# Fitting a nanobody to a FecR domain

The surface this nanobody covers is mostly beta strand, bordered by short loops and carrying a mix of greasy, polar and charged side chains. It belongs to a FecR domain-containing protein from Hydrogenophaga. All structures and effects on binding here are computed rather than measured, and they may be mistaken.

Target sequence: MRALIALSLALGLSSISSLSTAQSVLPESSRIGTFKQVEGEAWVGPAASRRTASSGDGVQVSDRLTTGKAGAATITLKDGTILTMGPDTAMDLSQFAFDSTTQEGNFLLDLLQGSVRVVTGLLGKVNPELFKVKTPTSVVGVRGTDFIVETEAAR

Starting nanobody: QVQLQESGGGLVQAGGSLRLTCALSERSLSSYGLGWFRQPPGKEREFVASLGYSGGRTHYTDSVKGRFTISRDNAENTLYLQMNSLKTEDTAVYYCAAQRRGVVYSENRFEYWGQGTQVTVSS

Backbone model:
Amino acid sequence: MRALIALSLALGLSSISSLSTAQSVLPESSRIGTFKQVEGEAWVGPAASRRTASSGDGVQVSDRLTTGKAGAATITLKDGTILTMGPDTAMDLSQFAFDSTTQEGNFLLDLLQGSVRVVTGLLGKVNPELFKVKTPTSVVGVRGTDFIVETEAAR
Amino acid sequence: QVQLQESGGGLVQAGGSLRLTCALSERSLSSYGLGWFRQPPGKEREFVASLGYSGGRTHYTDSVKGRFTISRDNAENTLYLQMNSLKTEDTAVYYCAAQRRGVVYSENRFEYWGQGTQVTVSS
Repeated sequence: MRALIALSLALGLSSISSLSTAQSVLPESSRIGTFKQVEGEAWVGPAASRRTASSGDGVQVSDRLTTGKAGAATITLKDGTILTMGPDTAMDLSQFAFDSTTQEGNFLLDLLQGSVRVVTGLLGKVNPELFKVKTPTSVVGVRGTDFIVETEAAR
Repeated sequence: QVQLQESGGGLVQAGGSLRLTCALSERSLSSYGLGWFRQPPGKEREFVASLGYSGGRTHYTDSVKGRFTISRDNAENTLYLQMNSLKTEDTAVYYCAAQRRGVVYSENRFEYWGQGTQVTVSS
């Protein structure tokens, strides 16, 4: 930060955390969940520009999430769903919509390899037929309130 | 026809360690998804840890992450739970469980269960 405004005379306007403009380009509404905990290494983002994931980082539809060989990550979605990635896991958050007022929405997770533990939130409880985990070989619907899906990569 | 037998439970002081062992009879471990569950006094049985049939992928309930390690030895046909930094809240009967290879692991899908071994953690 070039605080040439040292001259700001501190108008005390300390106020102004003025970085306002750069932020207006990115819609905040695109976040559908948050990394709650990351162990070892994990990455998030579009496949071409993935970044290291840390606790507190947001996720959005079309993100690819990956964990390292000894990694794990927990993500909480806006409907209260908790996803816990096992080691050596890659998955796409392919679809997510949730209206907290009507509790309408859907979820599609593409588990490309590895494993994910799912603790269902409101979508899985209210609309289980619209909550799906896809693997290379199967489409898995809700299997109780706490279940694990495991797969190998496609060949 | 698959039989599971736990051992290694006992009394231990808080902060201590135990290793639980689960011996499988008649079939190779690599054919099964494996798990540990526990039943605290007066409570329902709850998930502790799981180990997938391939790749050694593990999952843990939050309260044991970093303290417990699930592992297997295919040559000995044995599943393990290493429990470190034990707390009084870890007191329970511990069960090992197995299910045939599949895409989904949930408590209701585990087909084979051991008899349980008591773990008591004193303060």

Numbering runs sequentially along each chain, with no antibody scheme. Substitutions are always in the binder, and each mutant is compared with the parent sequence, the best design so far. The starting nanobody has no reliable docked position.

## The CDR loops

Q: If we change arginine 57 to histidine, does the binder hold the target any differently?

A: Not really; the prediction is about the same, so the parent sequence stays. Neither version of this CDR2 position gives a settled complex.

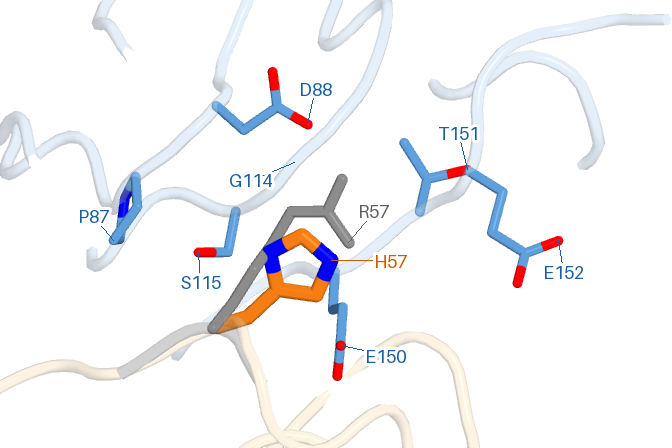
Arginine 57 to histidine, with the old side chain gray, the new one orange and target residues, including Ser115 and Glu152, blue. Each close-up shows one of several predicted models, with close polar atoms joined by dashes; the description keeps to bonds found in a majority of the models.

Q: How is binding affected by leucine 29 to isoleucine, tyrosine 53 to phenylalanine, arginine 57 to phenylalanine and arginine 109 to alanine?

A: Negatively, by prediction. The set touches every CDR and strips away polar groups, but with no dependable pose we cannot single out a cause.

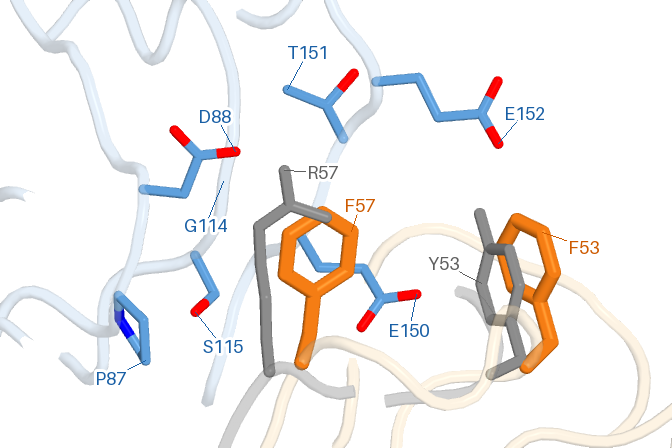
Arginine 57 and tyrosine 53 to phenylalanine, with target Ser115, Glu150 and Glu152.

Q: Is complex formation favoured or disfavoured by arginine 57 to tyrosine?

A: It is predicted to be disfavoured. An aromatic ring replaces a flexible, charged chain, and the docking remains too uncertain to explain the loss.

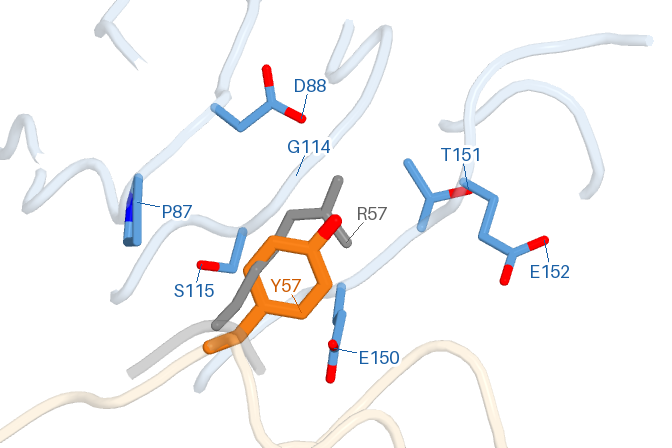
Arginine 57 to tyrosine, with target Pro87, Gly114 and Ser115.

Q: Does swapping histidine 59 to methionine alter the binder's hold?

A: Yes, the modelled hold weakens. Methionine lacks histidine's hydrogen-bonding ring, though there are no trustworthy contacts to show whether that is the reason.

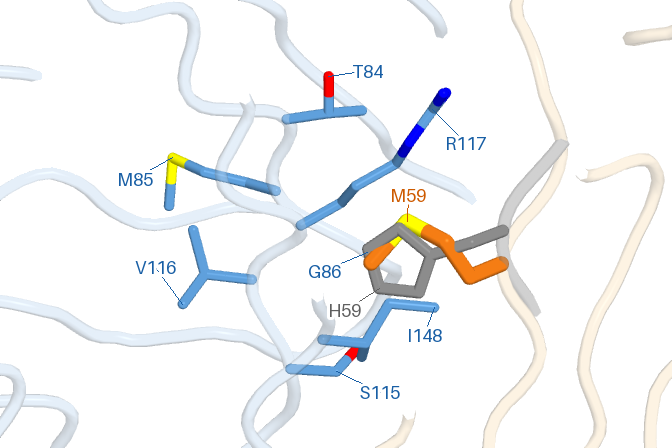
Histidine 59 to methionine, with target Thr84, Ser115, Arg117 and Ile148.

Q: What does tyrosine 105 to phenylalanine do to binding?

A: It lowers predicted binding. Only a hydroxyl leaves this CDR3 residue, so that group may be useful, but the complex is still unresolved.

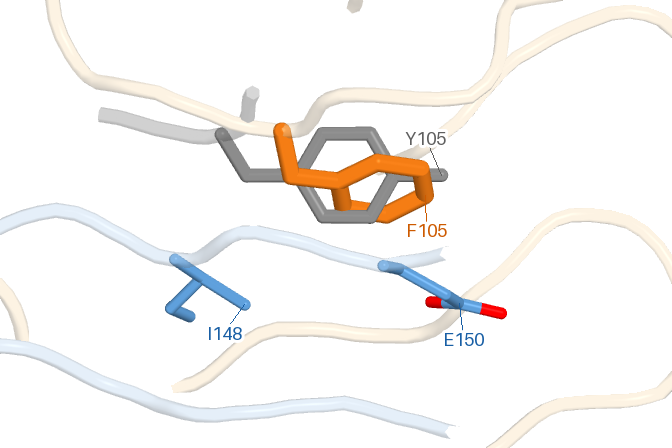
Tyrosine 105 to phenylalanine, with target Ile148 and Glu150.

## The strands around target Ser115 and Glu150

Q: Does valine 103 to asparagine favour or disfavour the complex?

A: It favours it in the prediction, and this mutant becomes the parent sequence. A definite pose appears, with Asn103 in CDR3 resting against target Glu150 and hydrogen-bonding to it, backbone to backbone. Valine has the same backbone groups, so the polar, less constrained asparagine may help by letting the loop settle against the strand.

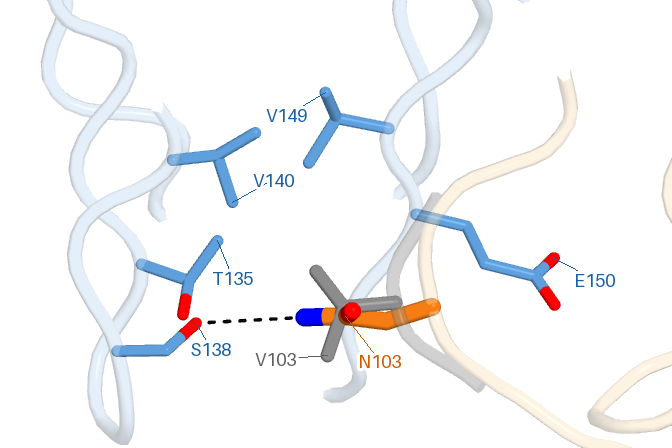
Valine 103 to asparagine, with target Ser138, Val149 and Glu150.

Q: If we change arginine 57 to glutamine, does the hold change?

A: Yes, it is predicted to be far stronger, and we carry Gln57 forward. Arginine lay against target Gly114 and formed a salt bridge with Glu152. Glutamine gives up that bridge but hydrogen-bonds to the target's Pro87 and Ser115 backbones and the Ser115 side chain, while nestling against Gly114, Ser115 and Glu150. Its shorter, neutral amide can both donate and accept hydrogen bonds, which seems to suit this spot.

Elsewhere, binder Tyr53 and Ser54 gain contacts with target Glu150, and binder Val104 meets target Phe147, although Asn103 no longer packs against Glu150.

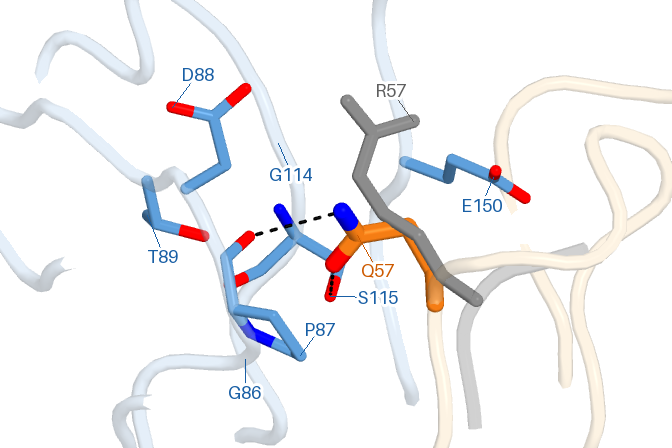
Arginine 57 to glutamine, with target Pro87, Gly114, Ser115 and Glu150.

Q: How does binding respond to glycine 52 to alanine, tyrosine 53 to leucine, serine 54 to threonine and valine 104 to phenylalanine?

A: Very badly, in the model, and the defined pose is lost. In the parent sequence, Gly52 grazes target Glu150, while Tyr53's backbone and Ser54 hydrogen-bond to it. Val104 sits against target Val140, Arg143 and Phe147. Added bulk could crowd either patch, but the substitutions cannot be judged separately.

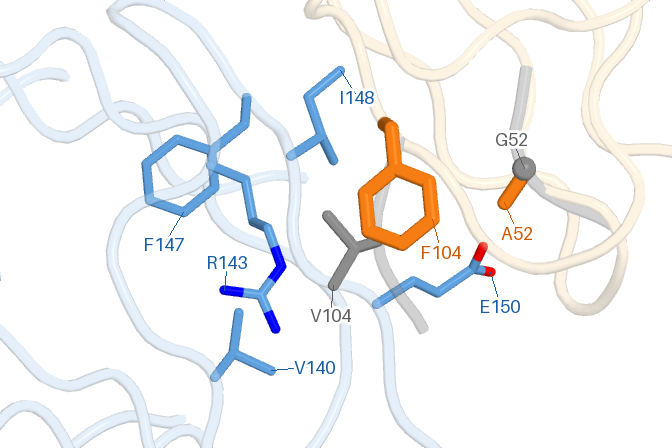
Valine 104 to phenylalanine and glycine 52 to alanine, laid onto the parent's pose, with target Val140, Phe147 and Glu150.

## Target Pro87 and Ile148

Q: Is the complex helped or hindered by threonine 58 to tryptophan?

A: It is strongly hindered, by prediction. Threonine only brushes the target's Gly86 and Pro87, and with tryptophan no reliable pose remains. The big ring may not fit with the loops as they stand.

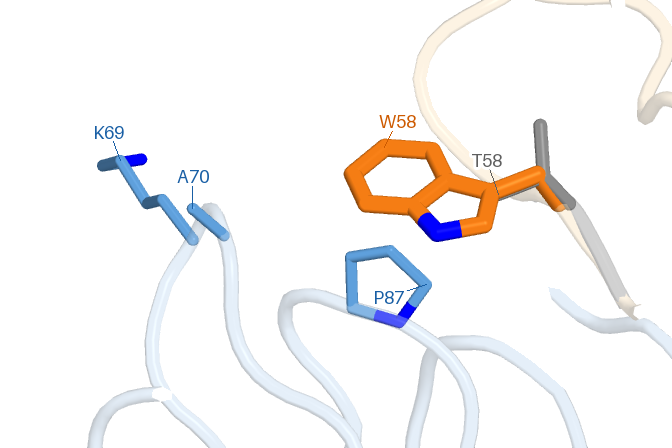
Threonine 58 to tryptophan, laid onto the parent's pose, with target Lys69, Ala70 and Pro87.

Q: With tyrosine 105 to serine, does the binder grip any differently?

A: Yes, the computed grip is far weaker, and the docking becomes uncertain. Tyr105 pairs its backbone with target Ile148, leans on Ile148 and Glu150, and hydrogen-bonds to Glu150. Serine is probably too short to replace those side-chain contacts in this setting.

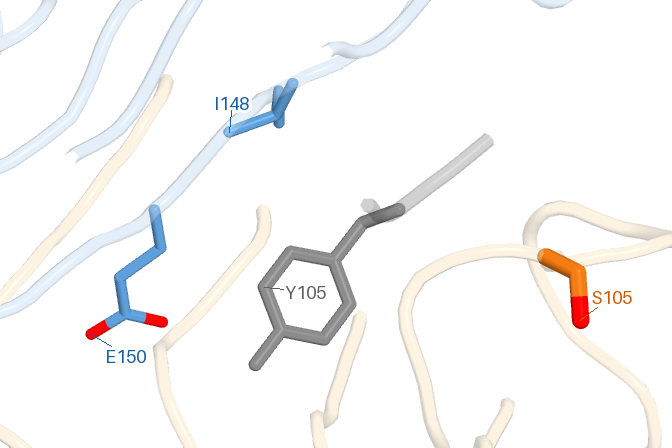
Tyrosine 105 to serine, laid onto the parent's pose, with target Ile148 and Glu150.

Q: How is binding affected by glycine 56 to arginine, threonine 58 to tryptophan, glycine 102 to serine and tyrosine 105 to serine together?

A: Positively, by prediction, and the whole set enters the parent sequence. Trp58 packs on target Pro87, where threonine made only a glancing touch; aromatic rings often sit well against proline. Arg56 skims target Pro87, as glycine did, and also Glu152. Position 102 still has no steady partner.

Ser105 keeps only the backbone bond to target Ile148. Binder Asn103 also loses a hydrogen bond to target Ser138, and Val104 leaves Phe147. Trp58 and Ser105 each fare very poorly alone, so their effects evidently depend on context. The contacts do not reveal what rescues them.

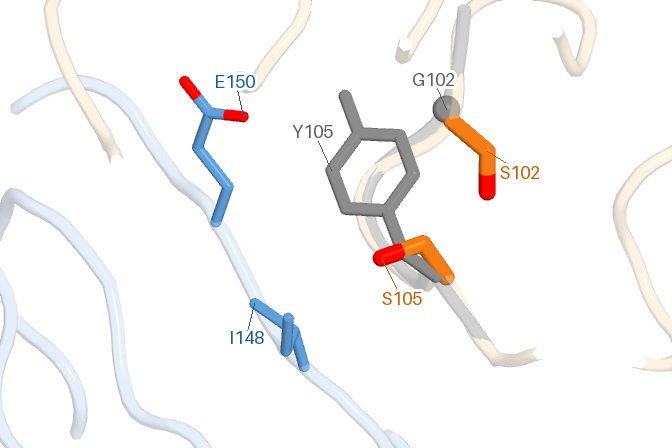
Tyrosine 105 and glycine 102 to serine, with target Ile148 and Glu150.

## Target Glu150 and its neighbours

Q: Is complex formation favoured by glycine 52 to alanine, tyrosine 53 to leucine, tryptophan 58 to phenylalanine and serine 105 to arginine?

A: No, it is predicted to be heavily disfavoured. Arg105 adds packing on target Ile148 and a salt bridge to Glu150, Phe58 still covers Pro87, and Ala52 grazes Glu150 as glycine did. However, Leu53 loses tyrosine's backbone bond and most of its contact with Glu150, and binder Ser54 and Gln57 also let go of that glutamate. The loosening of CDR2 plausibly outweighs the new bridge.

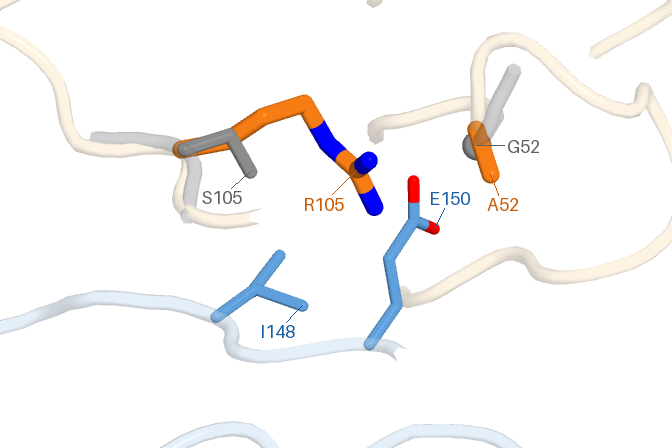
Serine 105 to arginine and glycine 52 to alanine, with target Ile148 and Glu150.

Q: If we swap only tyrosine 53 to phenylalanine, does the hold differ?

A: Yes, it is expected to weaken. Phenylalanine keeps both the backbone hydrogen bond and the packing with target Glu150, so the contacts do not explain why the hydroxyl matters.

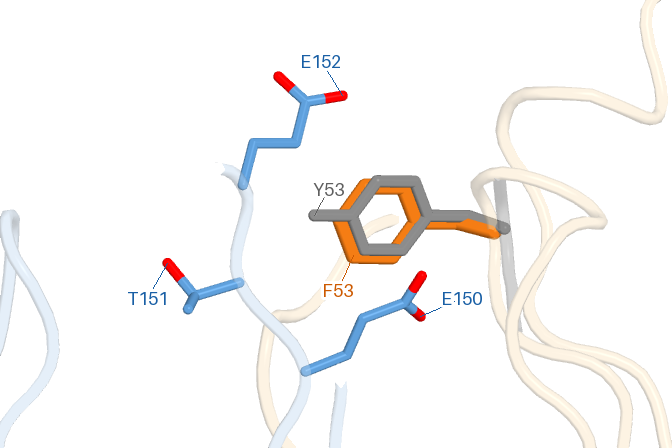
Tyrosine 53 to phenylalanine, with target Glu150, Thr151 and Glu152.

Q: How does glutamine 57 to tyrosine affect binding?

A: Predicted binding falls sharply. Tyrosine still lies against target Gly114, Ser115 and Glu150, but the hydrogen bonds to Pro87 and Ser115 vanish. So do the bonds from binder Ser54 to target Glu150 and from the binder's Tyr60 backbone to target Arg117. Filling the space apparently cannot replace a well-placed amide.

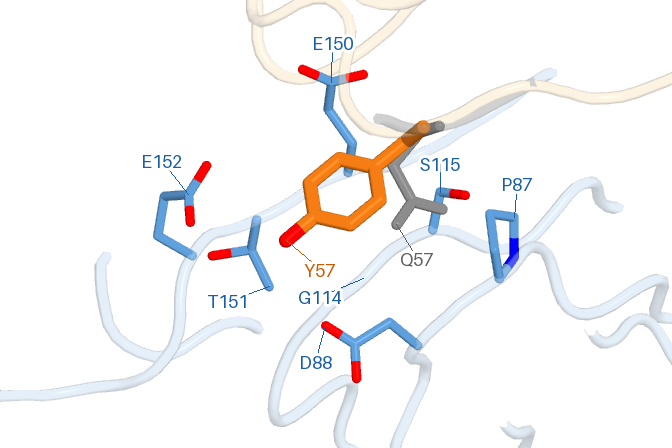
Glutamine 57 to tyrosine, with target Pro87, Ser115 and Glu150.

Q: Is the complex favoured or disfavoured by serine 50 to arginine, tryptophan 58 to leucine, asparagine 103 to aspartate and valine 104 to leucine?

A: Strongly disfavoured, the model says, despite many new contacts. Where serine grazed target Ile148, Arg50 packs on it and bridges to Glu150. Asp103 keeps the backbone pairing with target Glu150 and adds hydrogen bonds to Thr135, Thr137 and Ser138, while Leu104 regains Phe147. Binder Arg56 and Arg101 form salt bridges with target Asp88 and Glu152, respectively.

Against that, Leu58 scarcely reaches target Pro87, and position 103 loses its additional bond to the Glu150 backbone. Those losses, or the cost of burying charges, might be responsible, but the contacts give no clear answer.

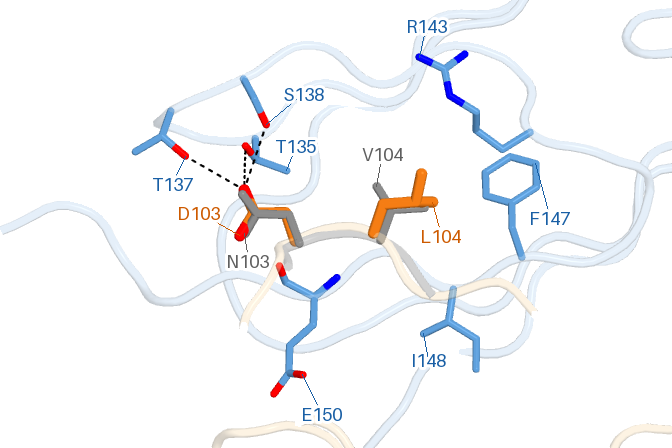
Asparagine 103 to aspartate and valine 104 to leucine, with target Thr135, Ser138, Phe147 and Glu150.

## The whole interface

The best design carries Arg56, Gln57, Trp58, Ser102, Asn103 and Ser105. It has a confidently modelled interface and is predicted to bind far better than the start.

Final sequence: QVQLQESGGGLVQAGGSLRLTCALSERSLSSYGLGWFRQPPGKEREFVASLGYSGRQWHYTDSVKGRFTISRDNAENTLYLQMNSLKTEDTAVYYCAAQRRSNVSSENRFEYWGQGTQVTVSS

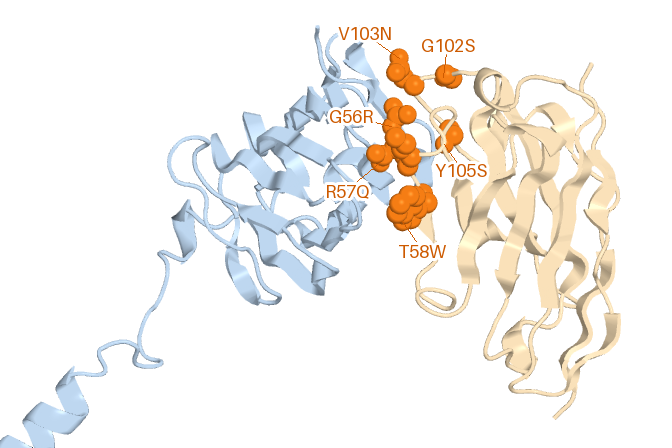
The final complex, with the target pale blue, the binder pale orange and side chains that differ from the start as orange spheres.

In CDR2, the predictions favour glutamine's neutral amide at 57, bonding to target Pro87 and Ser115, with Tyr53 and Ser54 holding target Glu150. Binder His59 bonds to target Ser115 and lies against Thr84, Val116, Arg117 and Ile148, while framework residues Phe47 and Tyr60 meet target Arg117.

In CDR3, they favour asparagine at 103 and backbone pairing from positions 103 and 105 to target Glu150 and Ile148. Compact Val104 rests on target Val140 and Arg143, and Ser106 on Phe147. Tryptophan at 58 and serine at 105 are favoured only as part of the set that includes Arg56 and Ser102.

The predictions argue against tyrosine at 57, methionine at 59, removing the hydroxyl from Tyr53, and assuming that extra salt bridges will compensate for lost hydrogen bonds and packing.